# Shaping a minibinder against a bacterial ABC transporter ATP-binding protein

Target sequence: MQDIVMHALCKSFGEKSVLRNVSGTLAAGCITGLMAPSGAGKTTLLRILMGLEQADSGRIDGLDGLRLSAVFQEDRLCDQLDGVSNLRLVTPSLSRAEVRNALEAVGLADCIGQPTRELSGGQRRRVAILRGLLADYDLLILDEPFKGLDRETKQLVIEDTQRRCMGKTVLLVTHDPTELDALGVTELLTGLE

Starting minibinder, 63 residues: MLTLKEKSDKIFIKMYEIYARLYKQGKLTDKVRKLYQRYFLMWAFVGEYLTEEQLEEFKEVAR

Structure prediction before any mutation:
């Protein structure tokens, strides 16, 4: 796996310039952190990385052909499916036992059989995080994944995330520097203002 | 009348049903897997909505 290198990415919507010569590197096998201020074009950059938006100019090396996974700020789950079925949407190769063990590791043993519409926000959040972590990917994007989790739950989920992300290429977007510290993140993406 | 989100959710569920069936039958190709992951990302991202045209494209690739 190569580093993913962004070269002078520009993007405007009408007269509004959203990305202006954004350059940076996602180091292969590392978690790279992004702590951009609100309105700095973070969402547009993520959309470009995921192929949901096209930059006006610039290029990205090392991204072609990569499998992508993501955890977004909203928990887009299939509400009628239980946690096991939701996780298997993106990785049917895992056995039901393997998926159940992953749910138990983040404290969801007692609600495995419930439809996700019946889960609390924090429980749904953990299902969504696991769905991202368990998918087959070359690049994982975590967009404020731990926001809204209470302290004890957040610690449990971060520990599981760290273990599953070991040696993986990950972009972590967060406004909380303690999340960077807890995940051992030493690489920061700069270039957004 | 269904919202764009409700239509998108129904479309993704249909894609999932095809994907899961192909997996169970041992017929899941890399081409189908990659397109499914792309549509999963589109479905899961805030403000993105799947369309009937995309469902038909997925069905054709998954044939």
């Amino acid at each position: 796996m190569q580093d993913i290198v962004m070269h002078a990415l520009c993007k405007s919507f009408g007269e509004k310039s959203v990305l202006r010569n954004v350059s940076g590197t996602l180091a292969a096998g590392c978690i790279t952190g992004l702590m951009a201020p609100s309105g700095a074009g973070k969402t547009t950059l993520l959309r470009i990385l995921m192929g949901l938006e096209q930059a006006d100019s610039g290029r990205i090396d090392g991204l072609d052909g990569l499998r992508l996974s993501a955890v977004f700020q909203e928990d887009r789950l299939c509400d009628q499916l239980d946690g096991v079925s939701n996780l298997r949407l993106v990785t049917p190769s895992l056995s039901r036992a393997e998926v159940r063990n992953a749910l138990e590791a983040v404290g969801l043993a007692d609600c495995i059989g419930q439809p996700t519409r019946e889960l609390s926000g924090g429980q749904r959040r953990r299902v969504a995080i696991l769905r991202g972590l368990l998918a087959d990917y070359d690049l994982l994007i975590l967009d404020e994944p731990f926001k809204g989790l209470d302290r004890e739950t957040k610690q449990l989920v971060i520990e599981d995330t760290q273990r599953r992300c070991m040696g993986k290429t990950v972009l972590l977007v967060t406004h909380d520097p303690t999340e960077l510290d807890a995940l051992g993140v030493t690489e920061l993406l700069t270039g957004l203002e | 009348m269904l919202t764009l989100k409700e239509k998108s959710d129904k479309i993704f569920i249909k894609m999932y049903e095809i994907y899961a069936r192909l997996y169970k039958q041992g017929k899941l190709t890399d081409k189908v897997r990659k397109l499914y992951q792309r549509y999963f990302l589109m479905w899961a991202f805030v403000g993105e909505y799947l369309t009937e045209e995309q469902l038909e494209e997925f069905k054709e690739v998954a044939r």

The site on this ATP-binding protein combines a largely hydrophobic patch (M50, L52, L68, F72) beside R47, a loop from R76 to L81 that offers charges and backbone groups, and a ridge from L89 to S93. The binder's second helix lies across the patch and reaches both loop and ridge, which its first helix also meets. All structures and outcomes here are computed rather than measured, so real binding may differ.

Each candidate is made from the best design so far, called the reference, and replaces it only by outperforming it.

## Around the target's R76 loop

The first candidate carries Y49->E, which is predicted to boost binding. In the loop after the binder's second helix, Y49 has no lasting partner, whereas E49 forms a salt bridge with target R76. Binder K5 and D9 also engage that arginine, so better charge pairing plausibly contributes. This candidate becomes the reference.

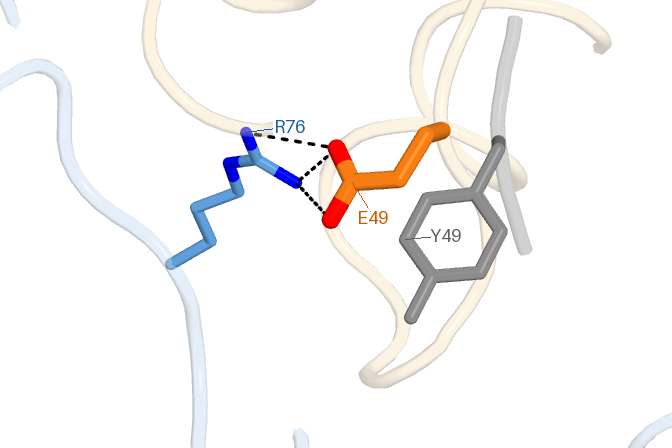
Y49->E beside target R76, with the old side chain gray, the new one orange and target residues blue. Here and below, any dashes link polar atoms that lie close in one sampled model; the text counts only contacts that most of the models share.

With D9->A in the first helix, predicted binding is unchanged. Alanine gives up the salt bridge to target R76 and only grazes target C78 and Q80. A backbone hydrogen bond to R76 is lost at binder K5 and gained at binder G47. The D9 salt bridge seems dispensable, but removing it brings no advantage, so D9 stays.

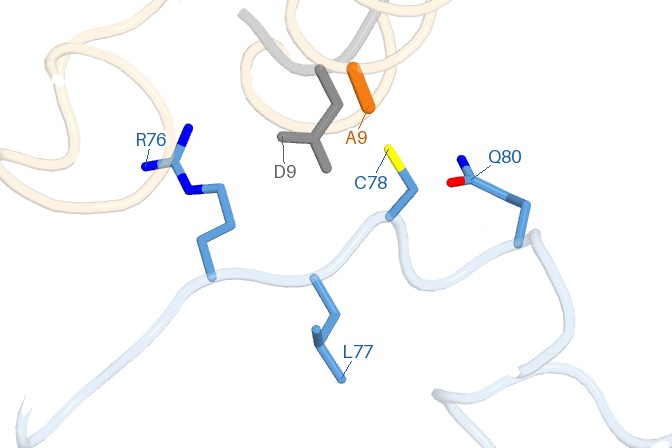
D9->A with target R76, L77, C78 and Q80.

Pairing Y16->G in the first helix with W43->Y in the second gives a far better predicted binder. Y16 rests against target R88 and L89, while glycine scarcely reaches L89. Y43 has a smaller packing footprint than tryptophan, but keeps the backbone hydrogen bond to target R76 and adds hydrogen bonds to the backbone of target L77 and C78. Binder D9 shifts from target R76 to D79.

Less bulk may let the helices settle more comfortably, although neither mutation can be credited alone. Both enter the reference.

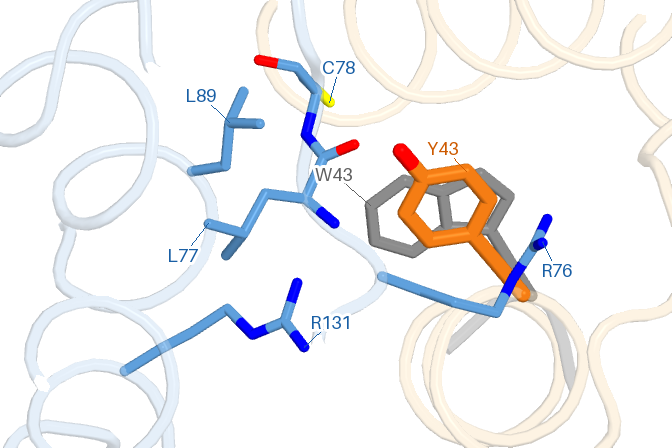
W43->Y with target R76, L77, C78, L89 and R131.

## The periphery of the interface

Q54->D leaves the modelled interaction about as strong as before. Neither residue at this third-helix position makes a sustained contact with the target, so the added charge has no evident partner. The reference keeps Q54.

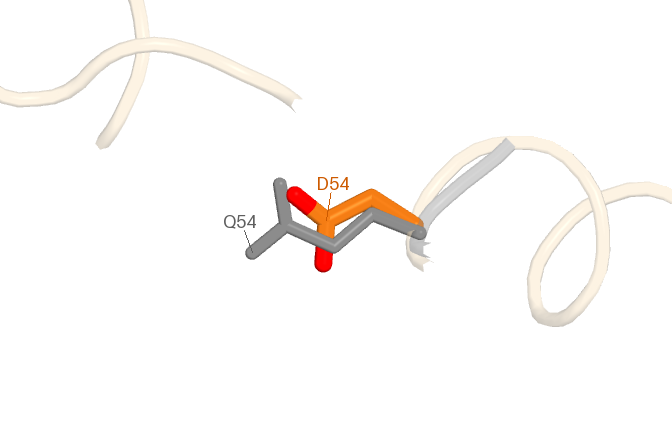
Q54->D, with no target residue near enough to be drawn.

The next candidate combines Y23->H and E49->D, and predicted binding holds steady. In the first helix, histidine lies against target P92 and S93 just as tyrosine does, while the shorter acid at binder position 49 still pairs with target R76. Each mutation preserves the local chemistry, and neither is carried forward.

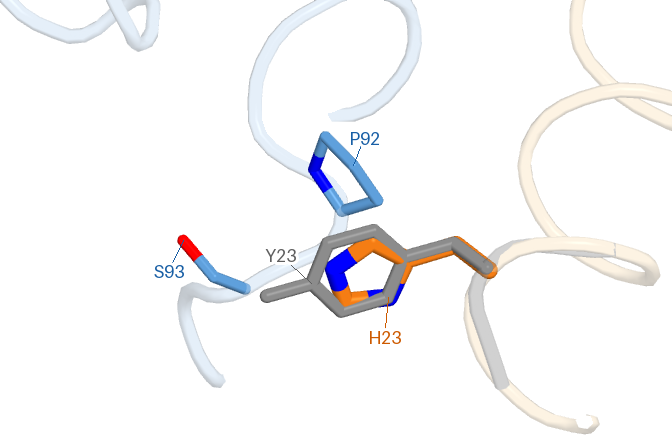
Y23->H with target P92 and S93.

## The hydrophobic patch and the neighboring loop

When M42->I accompanies V46->G, the modelled interaction gets stronger. On the second helix, M42 only brushes target L52, whereas branched, nonpolar isoleucine packs against it. Just beyond the helix, binder position 46 trades a glancing contact with target R47 for one with R76, and binder R33 leaves target R67. Closer hydrophobic packing, a more flexible turn, or both could account for the gain. The reference takes both mutations.

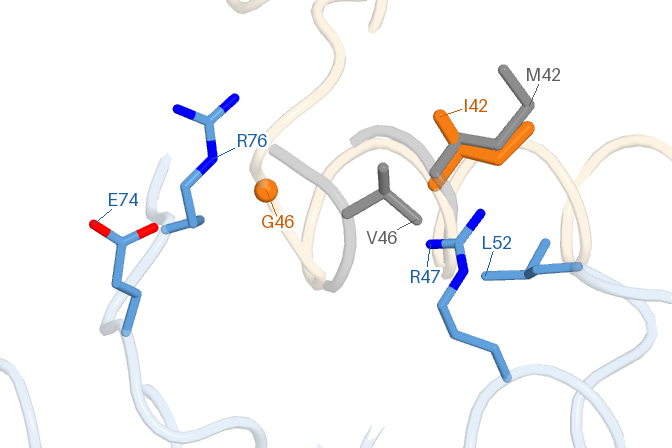
M42->I and V46->G with target R47, L52, E74 and R76.

Together, D9->L and I13->T in the first helix are predicted to diminish binding. Leucine lies against target C78 and D79 but cannot reproduce aspartate's hydrogen bond to the D79 backbone. Threonine exchanges isoleucine's packing against target C78, Q80 and L81 for a hydrogen bond to Q80. Binder K5 also loses its salt bridge to target D79 and its bond to the target L77 backbone, so the cost may be partly indirect. The pair is set aside.

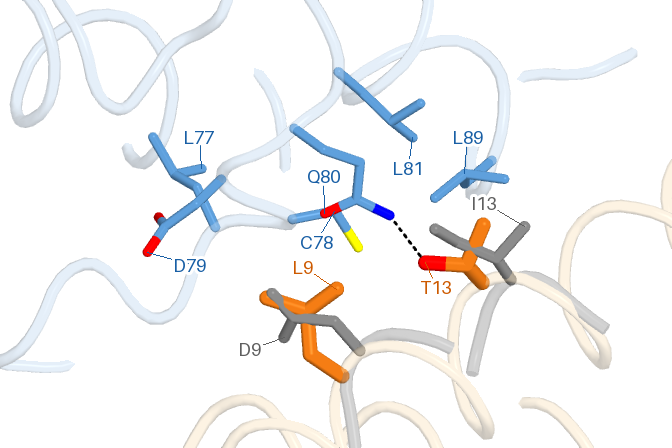
D9->L and I13->T with target L77 through L81 and L89.

G46->W makes a poorer predicted binder. Glycine lightly touches target R76, but the large indole finds no stable partner. Binder F45 loses contact with target T43, although binder R33 regains target R67. Because this mutation stands alone, it suggests that the turn suits a small, flexible residue. G46 remains.

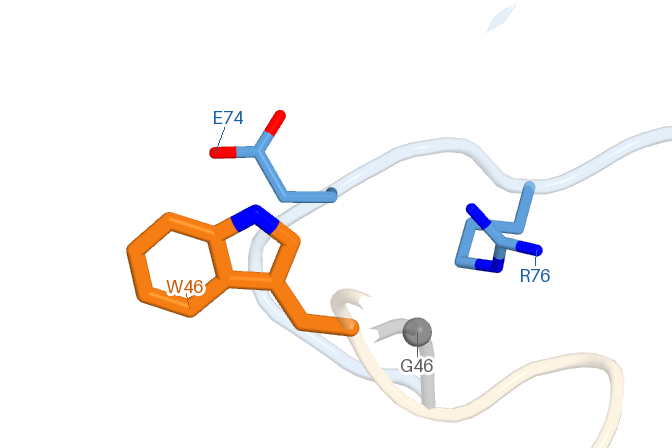
G46->W with target E74 and R76.

## Between target F72 and C78

Predicted binding is unchanged by I13->E combined with Y43->F. Glutamate hydrogen-bonds to target Q80 and retains isoleucine's contact with target L81. Phenylalanine, lacking a hydroxyl, loses the bonds to the backbone of target L77 and C78 but packs along R76 through C78. Binder K5 releases the target L77 backbone, while binder D9 gains a salt bridge to target R76. These exchanges may balance out, and the reference stands.

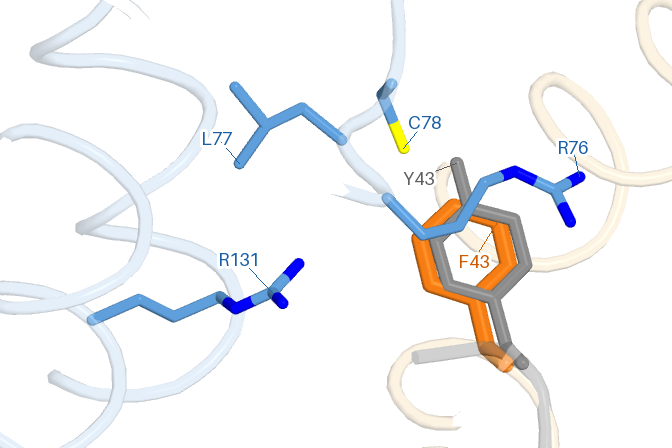
Y43->F, made alongside I13->E, with target R76, L77, C78 and R131.

On its own, Y43->F gives an equally good predicted binder. The backbone hydrogen bond to target R76 persists, and the ring sits against target L77 and C78 without tyrosine's hydrogen bonds to them. The ring's fit therefore appears to matter more than its hydroxyl. An interface hydrogen bond often adds little, since both partners could otherwise bond to water. Y43 is retained.

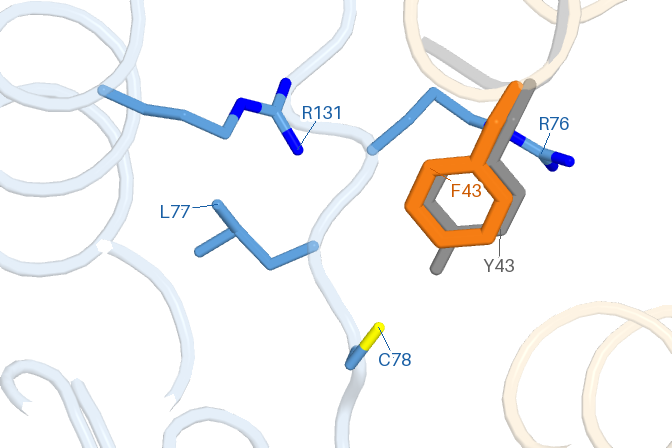
Y43->F alone, with target R76, L77, C78 and R131.

With A44->Y and E49->L, the modelled interaction gets weaker. Near the end of the second helix, A44 fits against target F72, whereas tyrosine engages target R76 and L77 instead. Backbone hydrogen bonding to R76 moves from binder Y43 to Y44 and F45, and binder I42 leaves target L52. Leucine meanwhile removes the E49 salt bridge to R76. Crowding, lost charge pairing or both may be responsible, and neither mutation is kept.

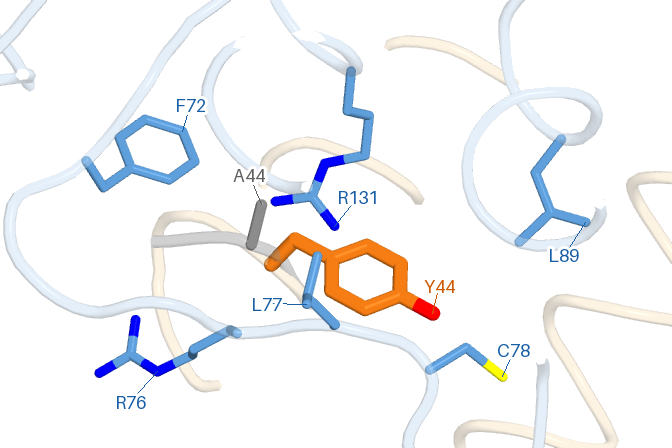
A44->Y with target F72, R76, L77, C78, L89 and R131.

## From the patch to the L89 ridge

A candidate bearing S8->Q and L41->H matches the reference in predicted binding. Either residue at first-helix position 8 merely skims target R76. On the second helix, histidine keeps leucine's contacts with target M50 and L68 and adds L52 and F72. Elsewhere, binder Q37 leaves target R67, and binder E49 loses its salt bridge to target R76. Wider packing may offset those losses, but the reference is not replaced.

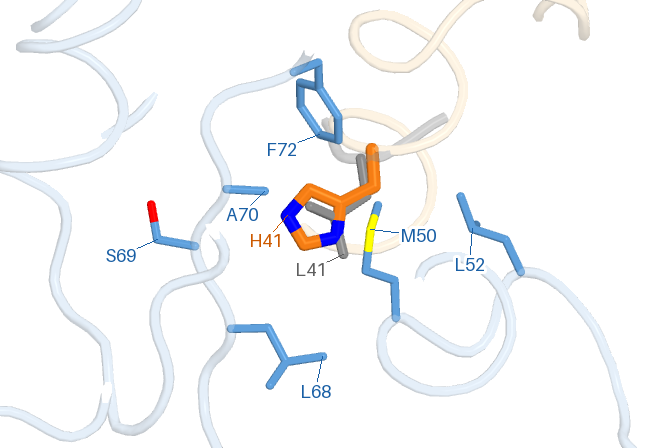
L41->H with target M50, L52, L68, S69, A70 and F72.

A20->L has no appreciable effect on predicted binding. Alanine at this first-helix position already meets target P92, and leucine does the same without finding another partner. There seems to be room for the extra bulk but no reward for it, so A20 stays.

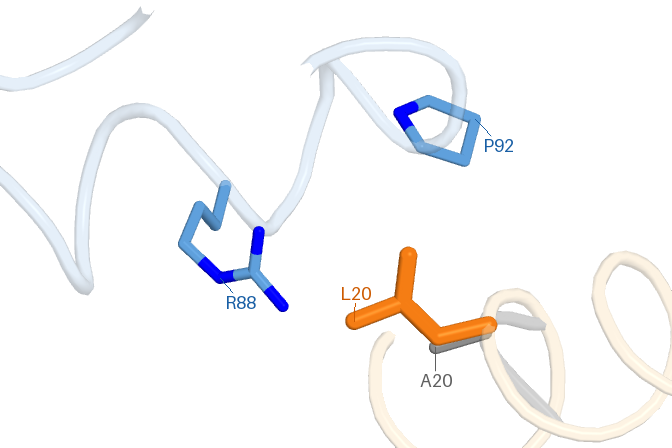
A20->L with target R88 and P92.

Predicted binding is reduced when Y36->F joins Y43->A on the second helix. F36 rests against target V90 but gives up tyrosine's hydrogen bond to the target L89 backbone. A43 keeps the backbone bond to target R76, yet loses the side-chain contacts with L77 and C78. Binder Q37 also moves from target L68 to D136. Since phenylalanine is tolerated at binder position 43, losing the ring is a likely cause, though Y36->F may share the cost. Both tyrosines remain.

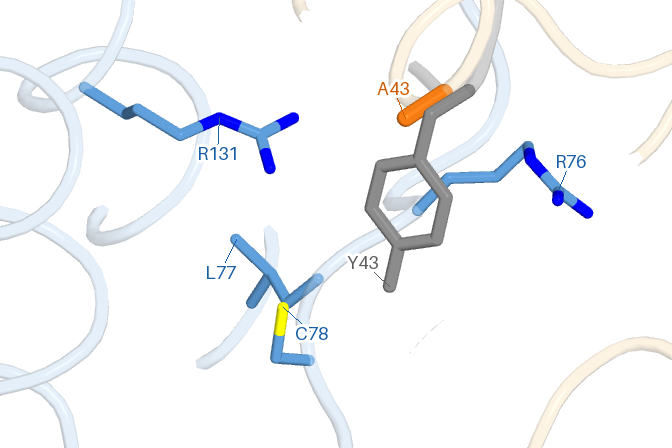
Y43->A with target R76, L77, C78 and R131.

## Around target C78 and D79

The combination of D9->Y and A44->V is predicted to diminish binding. Valine still contacts target F72, as alanine does. Tyrosine spreads across target C78, D79 and Q80 without aspartate's bond to the D79 backbone, and binder K5 loses its hold on target R76, L77 and D79. The resemblance to the D9->L candidate suggests that bulk at position 9 dislodges K5, although a cost from valine cannot be excluded. The candidate is dropped.

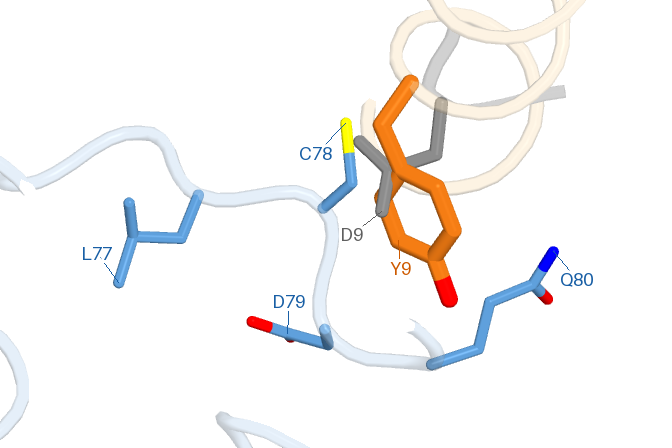
D9->Y with target L77, C78, D79 and Q80.

After F12->M in the first helix, the modelled interaction is neither stronger nor weaker. Phenylalanine covers target L89 and V90, while flexible methionine turns to target C78. Binder R33 and L41 pick up target R67 and L52, respectively. One nonpolar arrangement apparently substitutes for another, and F12 is kept.

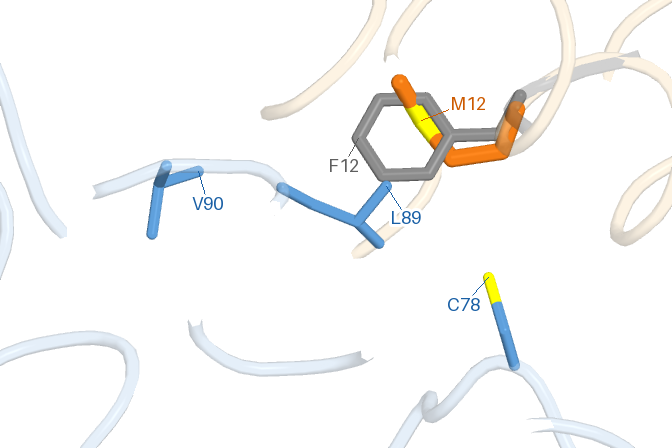
F12->M with target C78, L89 and V90.

K5->L together with Y43->D yields a far poorer predicted binder. Leucine forfeits lysine's salt bridge to target D79 and its bond to the target L77 backbone. Aspartate loses tyrosine's packing and hydrogen bonds along target R76 through C78, and both new residues make only faint contact with R76. The two helices thus lose their grip on the same loop at once, which probably explains the size of the drop, though their shares cannot be separated. Neither mutation is adopted.

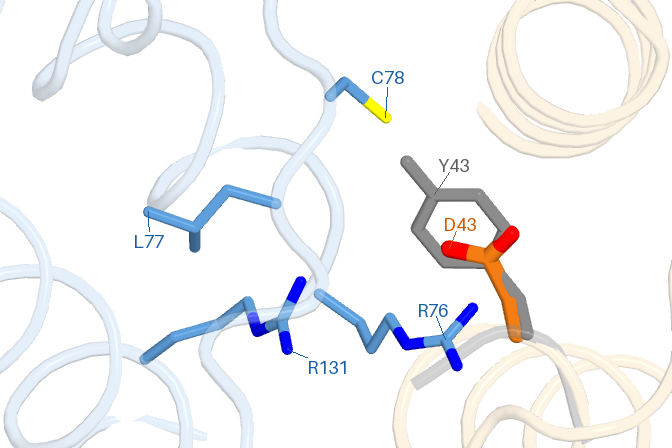
Y43->D with target R76, L77, C78 and R131.

## The whole interface

The best design carries Y16->G, M42->I, W43->Y, V46->G and Y49->E. It is a far better predicted binder than the starting design, and its interface is modelled with confidence.

Final sequence: MLTLKEKSDKIFIKMGEIYARLYKQGKLTDKVRKLYQRYFLIYAFGGEELTEEQLEEFKEVAR

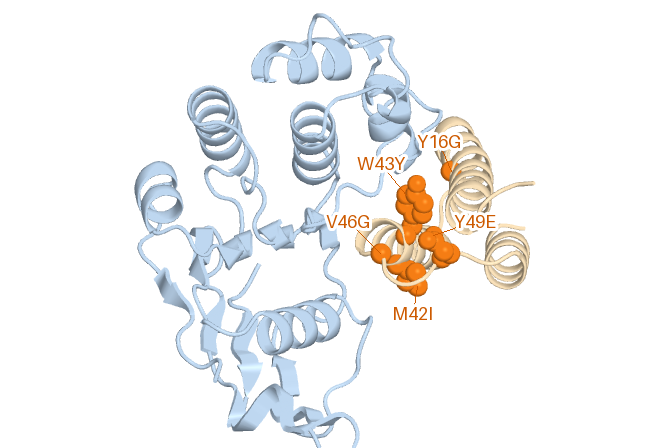
The final complex, with the target pale blue, the binder pale orange and side chains that differ from the start as orange spheres.

At the target's R76 loop, the predictions favor tyrosine or phenylalanine at binder position 43, lysine at 5 paired with target D79, and a small residue at 9. An acid at binder position 49 suits target R76, although one candidate loses that salt bridge without a net penalty.

At the hydrophobic patch, they favor a design that presents binder L41, I42, A44 and F45, followed by glycine at 46. Binder E48 pairs with target R47, and binder Y19 and F40 meet the ridge, but these three and F45 are never varied, so their importance is inferred from contacts alone. Along the ridge, binder positions 12, 20 and 23 accept other side chains capable of packing, while glycine at 16 is supported only in combination with W43->Y.

The predictions disfavor tryptophan at binder position 46. On the evidence of paired mutations, they also argue against removing the ring at 43, placing leucine at 5 or 49, and adding bulk at 9 or 44.